Scientist: The target is acyl carrier protein from Synechococcus sp.: MSQEILEKVRSIVAEQLSVDAAEVKPESNFQNDLGADSLDTVELVMALEEAFDIEIPDEAAEGIATVGDAVSYIQEKKG

The starting binder is a nanobody, numbered sequentially along its chain: QVQLQESGGGLVQAGGSLRLSCTYSGQISSRALLGWFRQAPGKERETVATIRTDTGRIQYADAVKGRFTISRDNAKDTVYLEMNSLKPEDTAVYYCASLDLLPDYSLEYNWGQGTQVTVSS

Backbone model:
């Protein structure tokens, strides 16, 4: 797992979900652990697309439940 | 600042259809989401469907996939929500909004006033 991508994702998630960055770990579930609702999910997807200059279509977003899932997806699209 | 106005809400029987319209004035940011949100009594406001203004990418909530269609007519500064196969659980106030992406990756919301949709069984 790329540490640079993880740290950038951690920062974005902490800001978007108004949580302490220390609570944002690869195993953290956006909904269950970090409290993301349906507005947060839409906001987070857009923020990640912009930050990493990638596209996250609905099909891909369905497979992203944890912070680690997001990092893995971004690594795949950047590689 | 963007101003948004919804219309087309009303009472409809289950299985029926409605088309919501949202006319906006002012400049929509090139880095924004434009879309529809809803709030049922006693519940939090939730996303229904959005369009990214720069890419045109559409996202739908799972509960409405296959039943609702969002579309945008830039010439008329209007975004639509075609709602088919309506269910009583679709009953809510529907809001049109633009969500502008700021440099710190937060979003600035511009909400319409809302239009009531009531689906009777």
């Amino acid at each position: 797992m790329s540490q640079e991508i993880l740290e950038k994702v951690r920062s974005i998630v902490a800001e978007q979900l108004s949580v302490d960055a220390a609570e944002v770990k690869p195993e953290s579930n956006f909904q269950n652990d970090l409290g993301a609702d349906s507005l947060d999910t839409v906001e987070l997807v857009m923020a990640l697309e912009e930050a990493f200059d990638i596209e996250i279509p609905d099909e891909a977003a369905e497979g992203i439940a944890t912070v680690g899932d997001a990092v893995s997806y971004i690594q795949e699209k950047k590689g | 600042q963007v101003q948004l106005q919804e219309s087309g809400g009303g009472l409809v029987q289950a299985g029926g259809s409605l088309r919501l319209s949202c006319t906006y004035s002012g400049q929509i940011s090139s880095r924004a989401l434009l879309g529809w949100f809803r709030q049922a009594p006693g519940k939090e406001r939730e996303t229904v469907a959005t369009i990214r203004t720069d890419t045109g990418r559409i996202q739908y909530a799972d509960a409405v996939k296959g039943r609702f269609t969002i579309s945008r007519d830039n010439a008329k500064d209007t975004v639509y929500l075609e709602m088919n196969s309506l269910k009583p659980e679709d009953t809510a106030v529907y809001y049109c909004a633009s969500l502008d992406l700021l440099p710190d990756y937060s979003l600035e919301y511009n909400w319409g006033q809302g239009t009531q949709v009531t689906v009777s069984s």

Where does it sit?

Colleague: On a mostly helical face, where the target's Leu39, Val42 and Met46 lie among the acidic Glu43, Glu49, Glu50 and Asp58. The nanobody reaches it with its CDR loops and some framework. All structures and binding outcomes here are a model's predictions, not measurements.

Scientist: What does the binder swap Arg52→Asn do in CDR2?

Colleague: It brings a large predicted loss. Arg52 forms salt bridges with the target's Glu49 and Glu50, and with asparagine the model cannot place the binder reliably. A short, neutral side chain probably cannot replace that long reach to the acids.

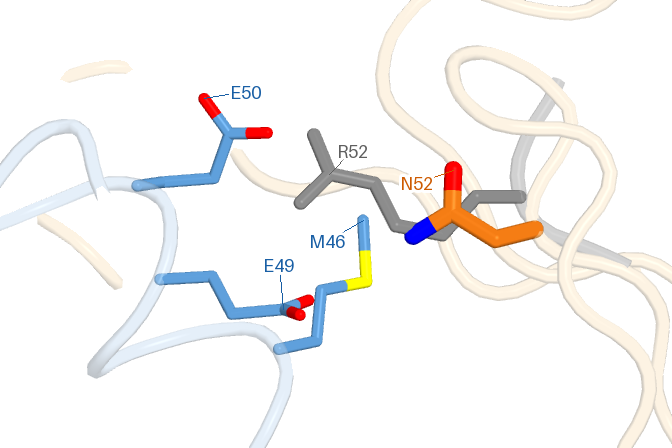
Arg52→Asn near the target's Met46, Glu49 and Glu50, with the old side chain gray, the new one orange and target residues blue. Here and below, any dashes link polar atoms that lie close in one sampled model; the text follows the consensus of the predictions, so the two can differ.

Scientist: And Tyr109→Asp, in CDR3?

Colleague: Computed binding falls sharply. Tyr109 lies against the target's Glu43 and hydrogen bonds to it, whereas this candidate has no dependable pose. Aspartate removes the ring and would put negative charge beside an acid, so repulsion is plausible.

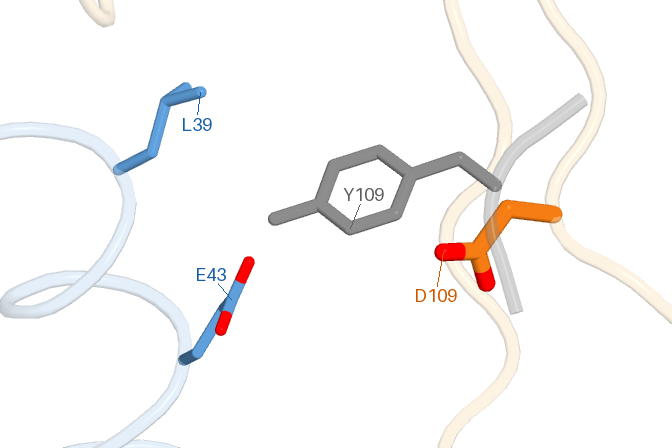
Tyr109→Asp overlaid on the earlier pose, with the target's Leu39 and Glu43.

Scientist: What about Arg31→Lys in CDR1 together with Gln59→Leu in CDR2?

Colleague: The pair is a predicted gain and becomes the working design. Arg31 pairs with the target's Glu50; lysine bridges to Glu49 instead and rests against Met46 and Glu50. Position 59 leaves the target's Asp58 for Ser38 and Leu39, a less polar setting that should suit leucine.

The binder also shifts. Its Arg57 gains a salt bridge to the target's Asp58, and its Thr47 gives up hydrogen bonding to Ser38. Its Glu44 escapes the target's Asp37, though its Asp54 now neighbours Glu49. This candidate alone cannot divide the credit between the swaps.

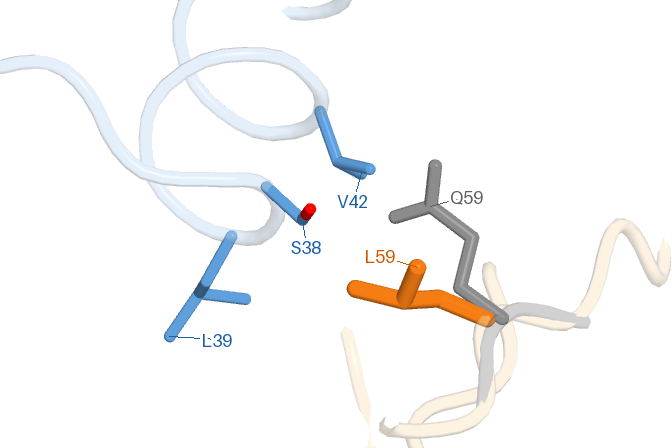
Gln59→Leu, with the old binder overlaid on the new pose, beside the target's Ser38, Leu39 and Val42.

Scientist: How does Leu33→Ala fare in CDR1?

Colleague: It is less likely to bind, by the model. Leucine covers the target's Val42 and Met46, while alanine reaches only Met46. The pose moves, and the binder's Lys31 switches its salt bridge from Glu49 to Glu50. Less cover over the hydrophobic patch is the likely cost.

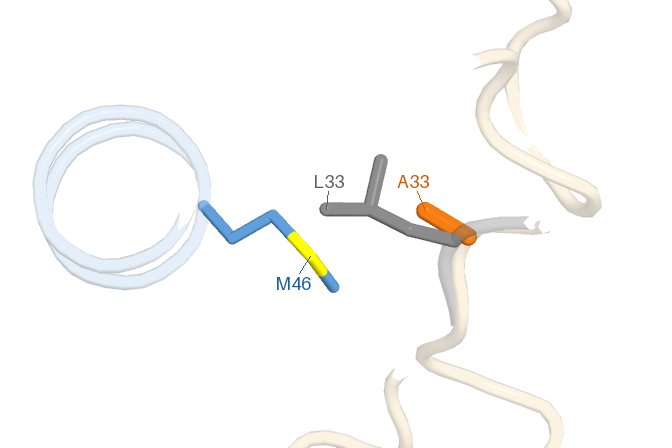
Leu33→Ala, with the old binder overlaid on the new pose, beside the target's Met46.

Scientist: Suppose we make Leu59→Gln and keep Lys31.

Colleague: That is predicted to be very damaging. Glutamine returns to the target's Asp58 and hydrogen bonds with it, but leucine's contact with Ser38 and Leu39 disappears. This isolates position 59: with Lys31 present, leucine matters, apparently because nonpolar packing is worth more here than the hydrogen bond.

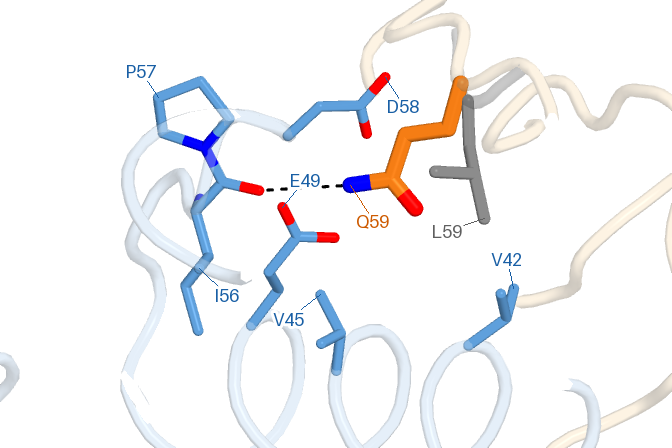
Leu59→Gln, with the old binder overlaid on the new pose, near target residues including Val42, Pro57 and Asp58.

Scientist: What happens with Arg57→Phe in CDR2 plus Tyr105→Phe in CDR3?

Colleague: Computed binding is about level, so the working design stays. Phe57 loses arginine's salt bridge to the target's Asp58 but still touches it and adds Val42. Phe105 keeps tyrosine's contact with Glu50 and Ala51 and the backbone hydrogen bond to Gln16, losing Ile12. The tyrosine hydroxyl looks dispensable, though the swaps could be offsetting each other.

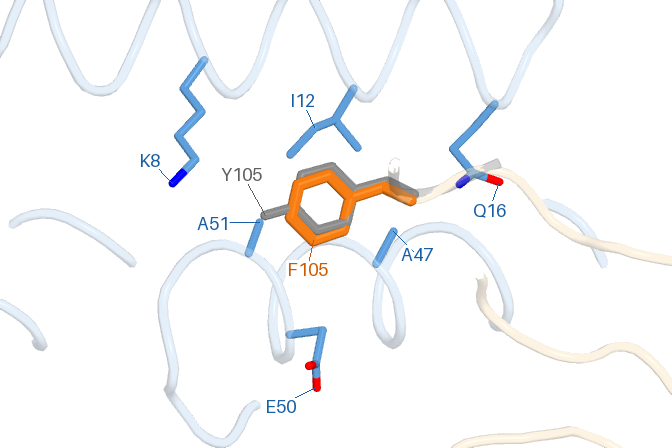
Tyr105→Phe among target residues including Ile12, Gln16, Glu50 and Ala51.

Scientist: And Tyr109→Arg?

Colleague: Computed binding goes up, and this is now the working design. Tyrosine's hydrogen bond to the target's Glu43 gives way to salt bridges with Asp40 and Glu43, plus contact with Leu39. Given the result with aspartate, charge complementarity is a reasonable explanation.

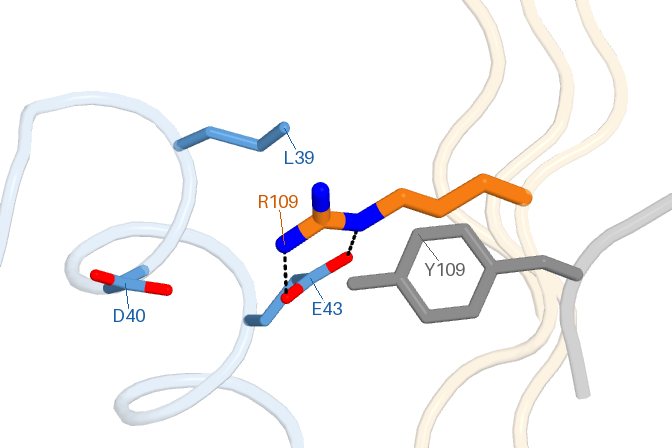
Tyr109→Arg beside the target's Leu39, Asp40 and Glu43.

Scientist: What does Leu33→Gly do?

Colleague: The predicted loss is large. Where leucine lies across the target's Val42 and Met46, glycine only grazes Met46. The binder's Thr50 picks up Val42, its Leu99 Met46 and its Leu59 Asp58, without making up the difference. As with alanine, too little side chain seems to remain, and glycine may also loosen the loop.

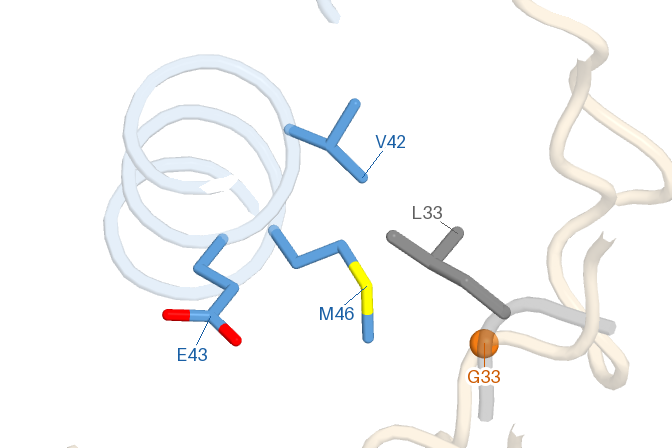
Leu33→Gly near the target's Val42, Glu43 and Met46.

Scientist: What about Leu99→Ile in CDR3?

Colleague: It is predicted to be advantageous and is carried forward. Leucine rests against the target's Glu43, while isoleucine meets Leu39, and the binder's Leu107 gains contact with Gln16. Branching nearer the backbone may turn this hydrophobic side chain toward a better-matched neighbour.

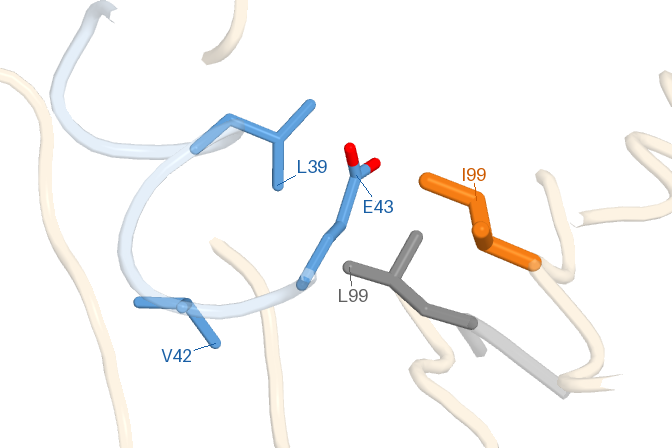
Leu99→Ile near the target's Leu39, Val42 and Glu43.

Scientist: And Leu59→Val?

Colleague: Computed binding goes down. Leucine by now spans the target's Ser38, Leu39 and Val42, but valine contacts Asp58 instead. The binder's Lys31 also loses Met46 and Glu49, and its Arg52 loses Val42. Valine is hydrophobic too, so its shorter reach or different shape is probably responsible.

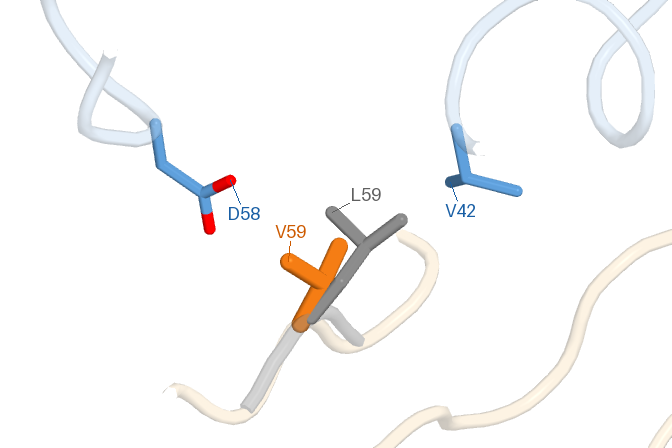
Leu59→Val, with the old binder overlaid on the new pose, beside the target's Val42 and Asp58.

Scientist: How does Tyr105→Arg do?

Colleague: By the model, it is far less likely to bind. Tyrosine nestles against the target's Ile12, Glu50 and Ala51, with a backbone hydrogen bond to Gln16; with arginine, no convincing arrangement emerges. Despite the nearby acid, this partly nonpolar spot seems to prefer a ring to a positive charge.

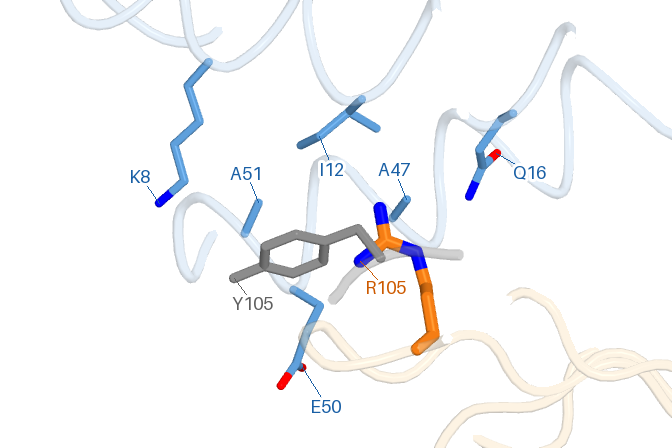
Tyr105→Arg overlaid on the earlier pose, with target residues including Lys8, Ile12, Glu50 and Ala51.

Scientist: What follows from Ile99→Asn?

Colleague: A predicted loss. Asparagine trades isoleucine's contact with the target's Leu39 for a hydrogen bond to Glu43, and the binder's Lys31 and Leu101 both come away from Met46. As at position 59, a new polar bond does not appear to repay the lost packing.

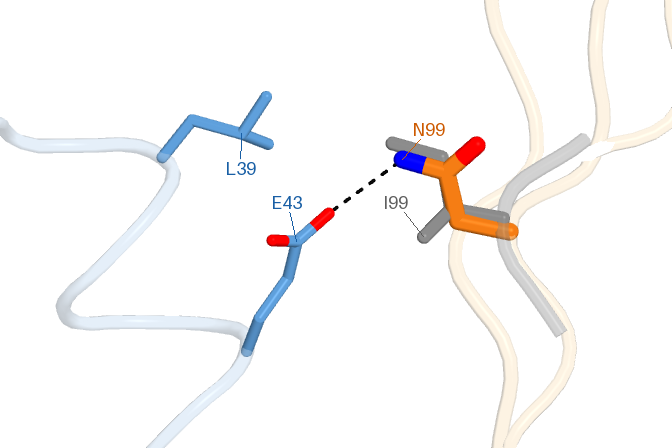
Ile99→Asn beside the target's Leu39 and Glu43.

Scientist: And Ala32→Ser, in CDR1?

Colleague: This candidate is more likely to bind, by the model, and becomes the working design. Alanine and serine both merely brush the target's Met46, although the binder's Ile99 adds contact with Glu43. The contacts at position 32 do not explain the result.

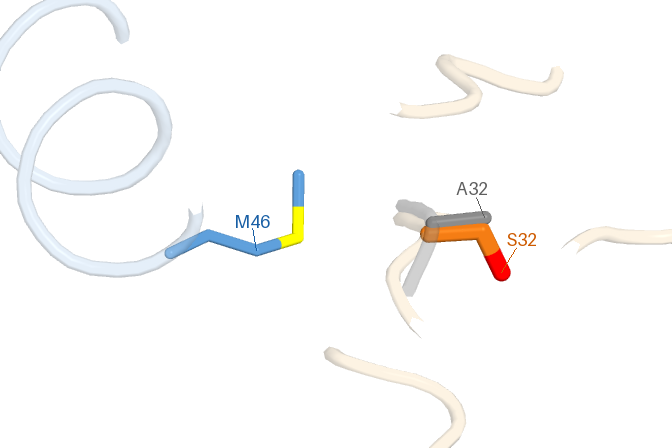
Ala32→Ser near the target's Met46.

Scientist: What about Leu33→Phe?

Colleague: It is predicted to be tolerated, with no clear change, and leucine stays. The ring keeps the target's Val42 and Met46 and adds Glu43. Meanwhile the binder's Lys31 loses its bridge to Glu49, its Arg52 loses Val42 and its Ile99 loses Glu43. The extra bulk may give and take about equally.

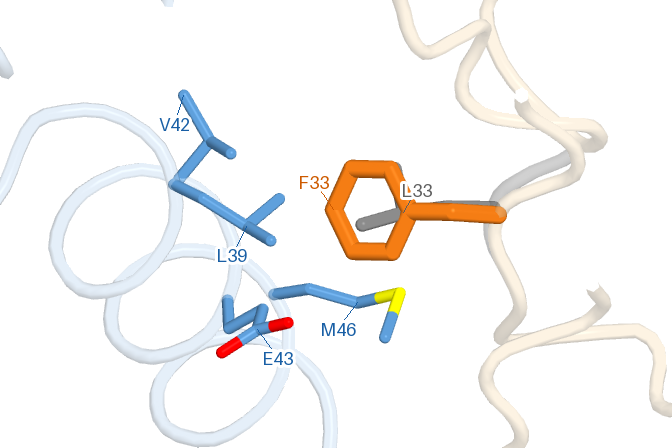
Leu33→Phe among the target's Leu39, Val42, Glu43 and Met46.

Scientist: How does Leu59→Val fare with Ser32 in place?

Colleague: Here the predicted loss is large. Valine gives up leucine's hold on the target's Ser38, Leu39 and Val42, making only glancing contact with Val42 and Asp58. The binder's Lys31 and Arg52 lose the same partners as before, which suggests leucine helps seat the wider interface.

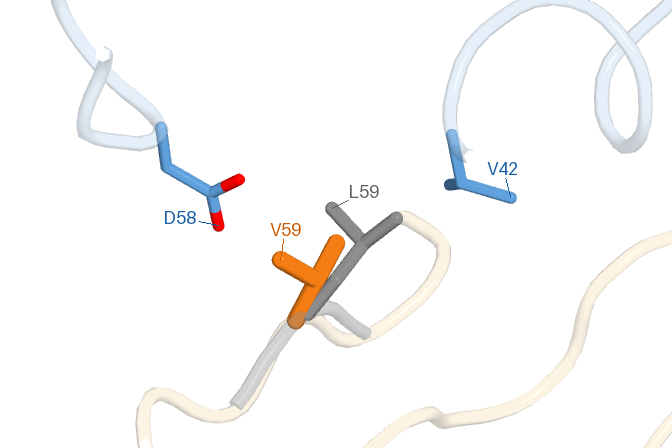
Leu59→Val in the Ser32 design, with the old binder overlaid on the new pose, beside the target's Val42 and Asp58.

Scientist: And Ser106→Thr with Arg109→Ile, both in CDR3?

Colleague: Computed binding drops steeply. In the working design, Ser106 touches the target's Glu15 and Arg109 bridges to Glu43; after the swaps the binder's position is uncertain. Losing the charge pair is a plausible cause, but threonine's added branch could contribute, and the two cannot be separated.

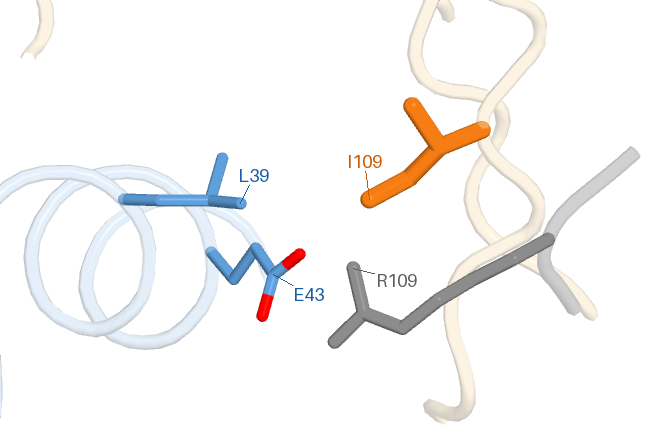
Arg109→Ile near the target's Leu39 and Glu43.

Scientist: What does Tyr105→Thr do?

Colleague: It is predicted to be severely damaging. Tyrosine's fit against the target's Ile12, Glu50 and Ala51 gives way to a complex the model cannot settle. Threonine keeps a hydroxyl but is far smaller. Together with the arginine and phenylalanine candidates, that points to the aromatic ring as the useful feature.

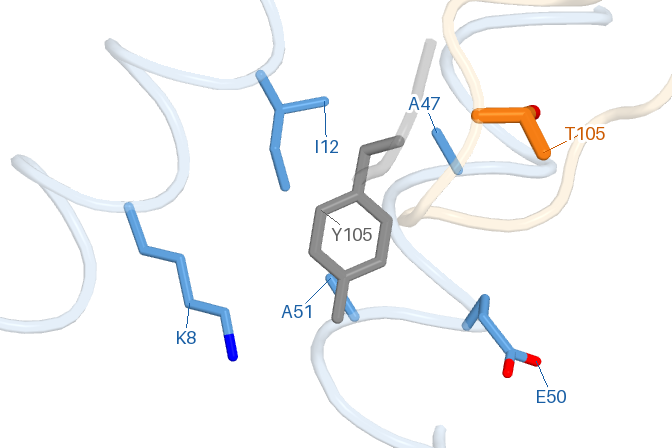
Tyr105→Thr overlaid on the earlier pose, with target residues including Ile12, Ala47, Glu50 and Ala51.

Scientist: Which design comes out best overall?

Colleague: The one carrying Arg31→Lys, Ala32→Ser, Gln59→Leu, Leu99→Ile and Tyr109→Arg. Its predicted binding is far better than the starting nanobody's, and the model is confident of its interface. Its sequence is: QVQLQESGGGLVQAGGSLRLSCTYSGQISSKSLLGWFRQAPGKERETVATIRTDTGRILYADAVKGRFTISRDNAKDTVYLEMNSLKPEDTAVYYCASIDLLPDYSLERNWGQGTQVTVSS

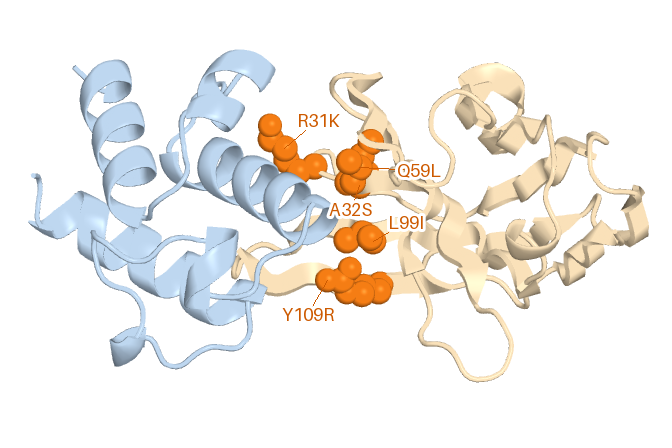
The whole final complex, with the target pale blue, the binder pale orange and side chains that differ from the start as orange spheres.

Scientist: So what does this target want from a binder?

Colleague: The predictions favor hydrophobic cover over its Leu39, Val42 and Met46. On the binder, that means leucine at 59, isoleucine at 99, and leucine or phenylalanine at 33. They also favor an aromatic ring at 105, against the target's Glu50 and Ala51.

Around that core, they favor long, positive side chains facing acids: the binder's Arg52 toward the target's Glu49, and its Arg109 toward Glu43. The binder's Lys31 and Arg57 form salt bridges too, but their separate value is unresolved, and Ser32 is favored for unclear reasons.

The changes to avoid, by the model, are shrinking binder positions 33 or 59, putting polar amides at 59 or 99, replacing Arg52 with a short neutral residue, placing an acid at 109, and giving up the ring at 105, even for a positive charge.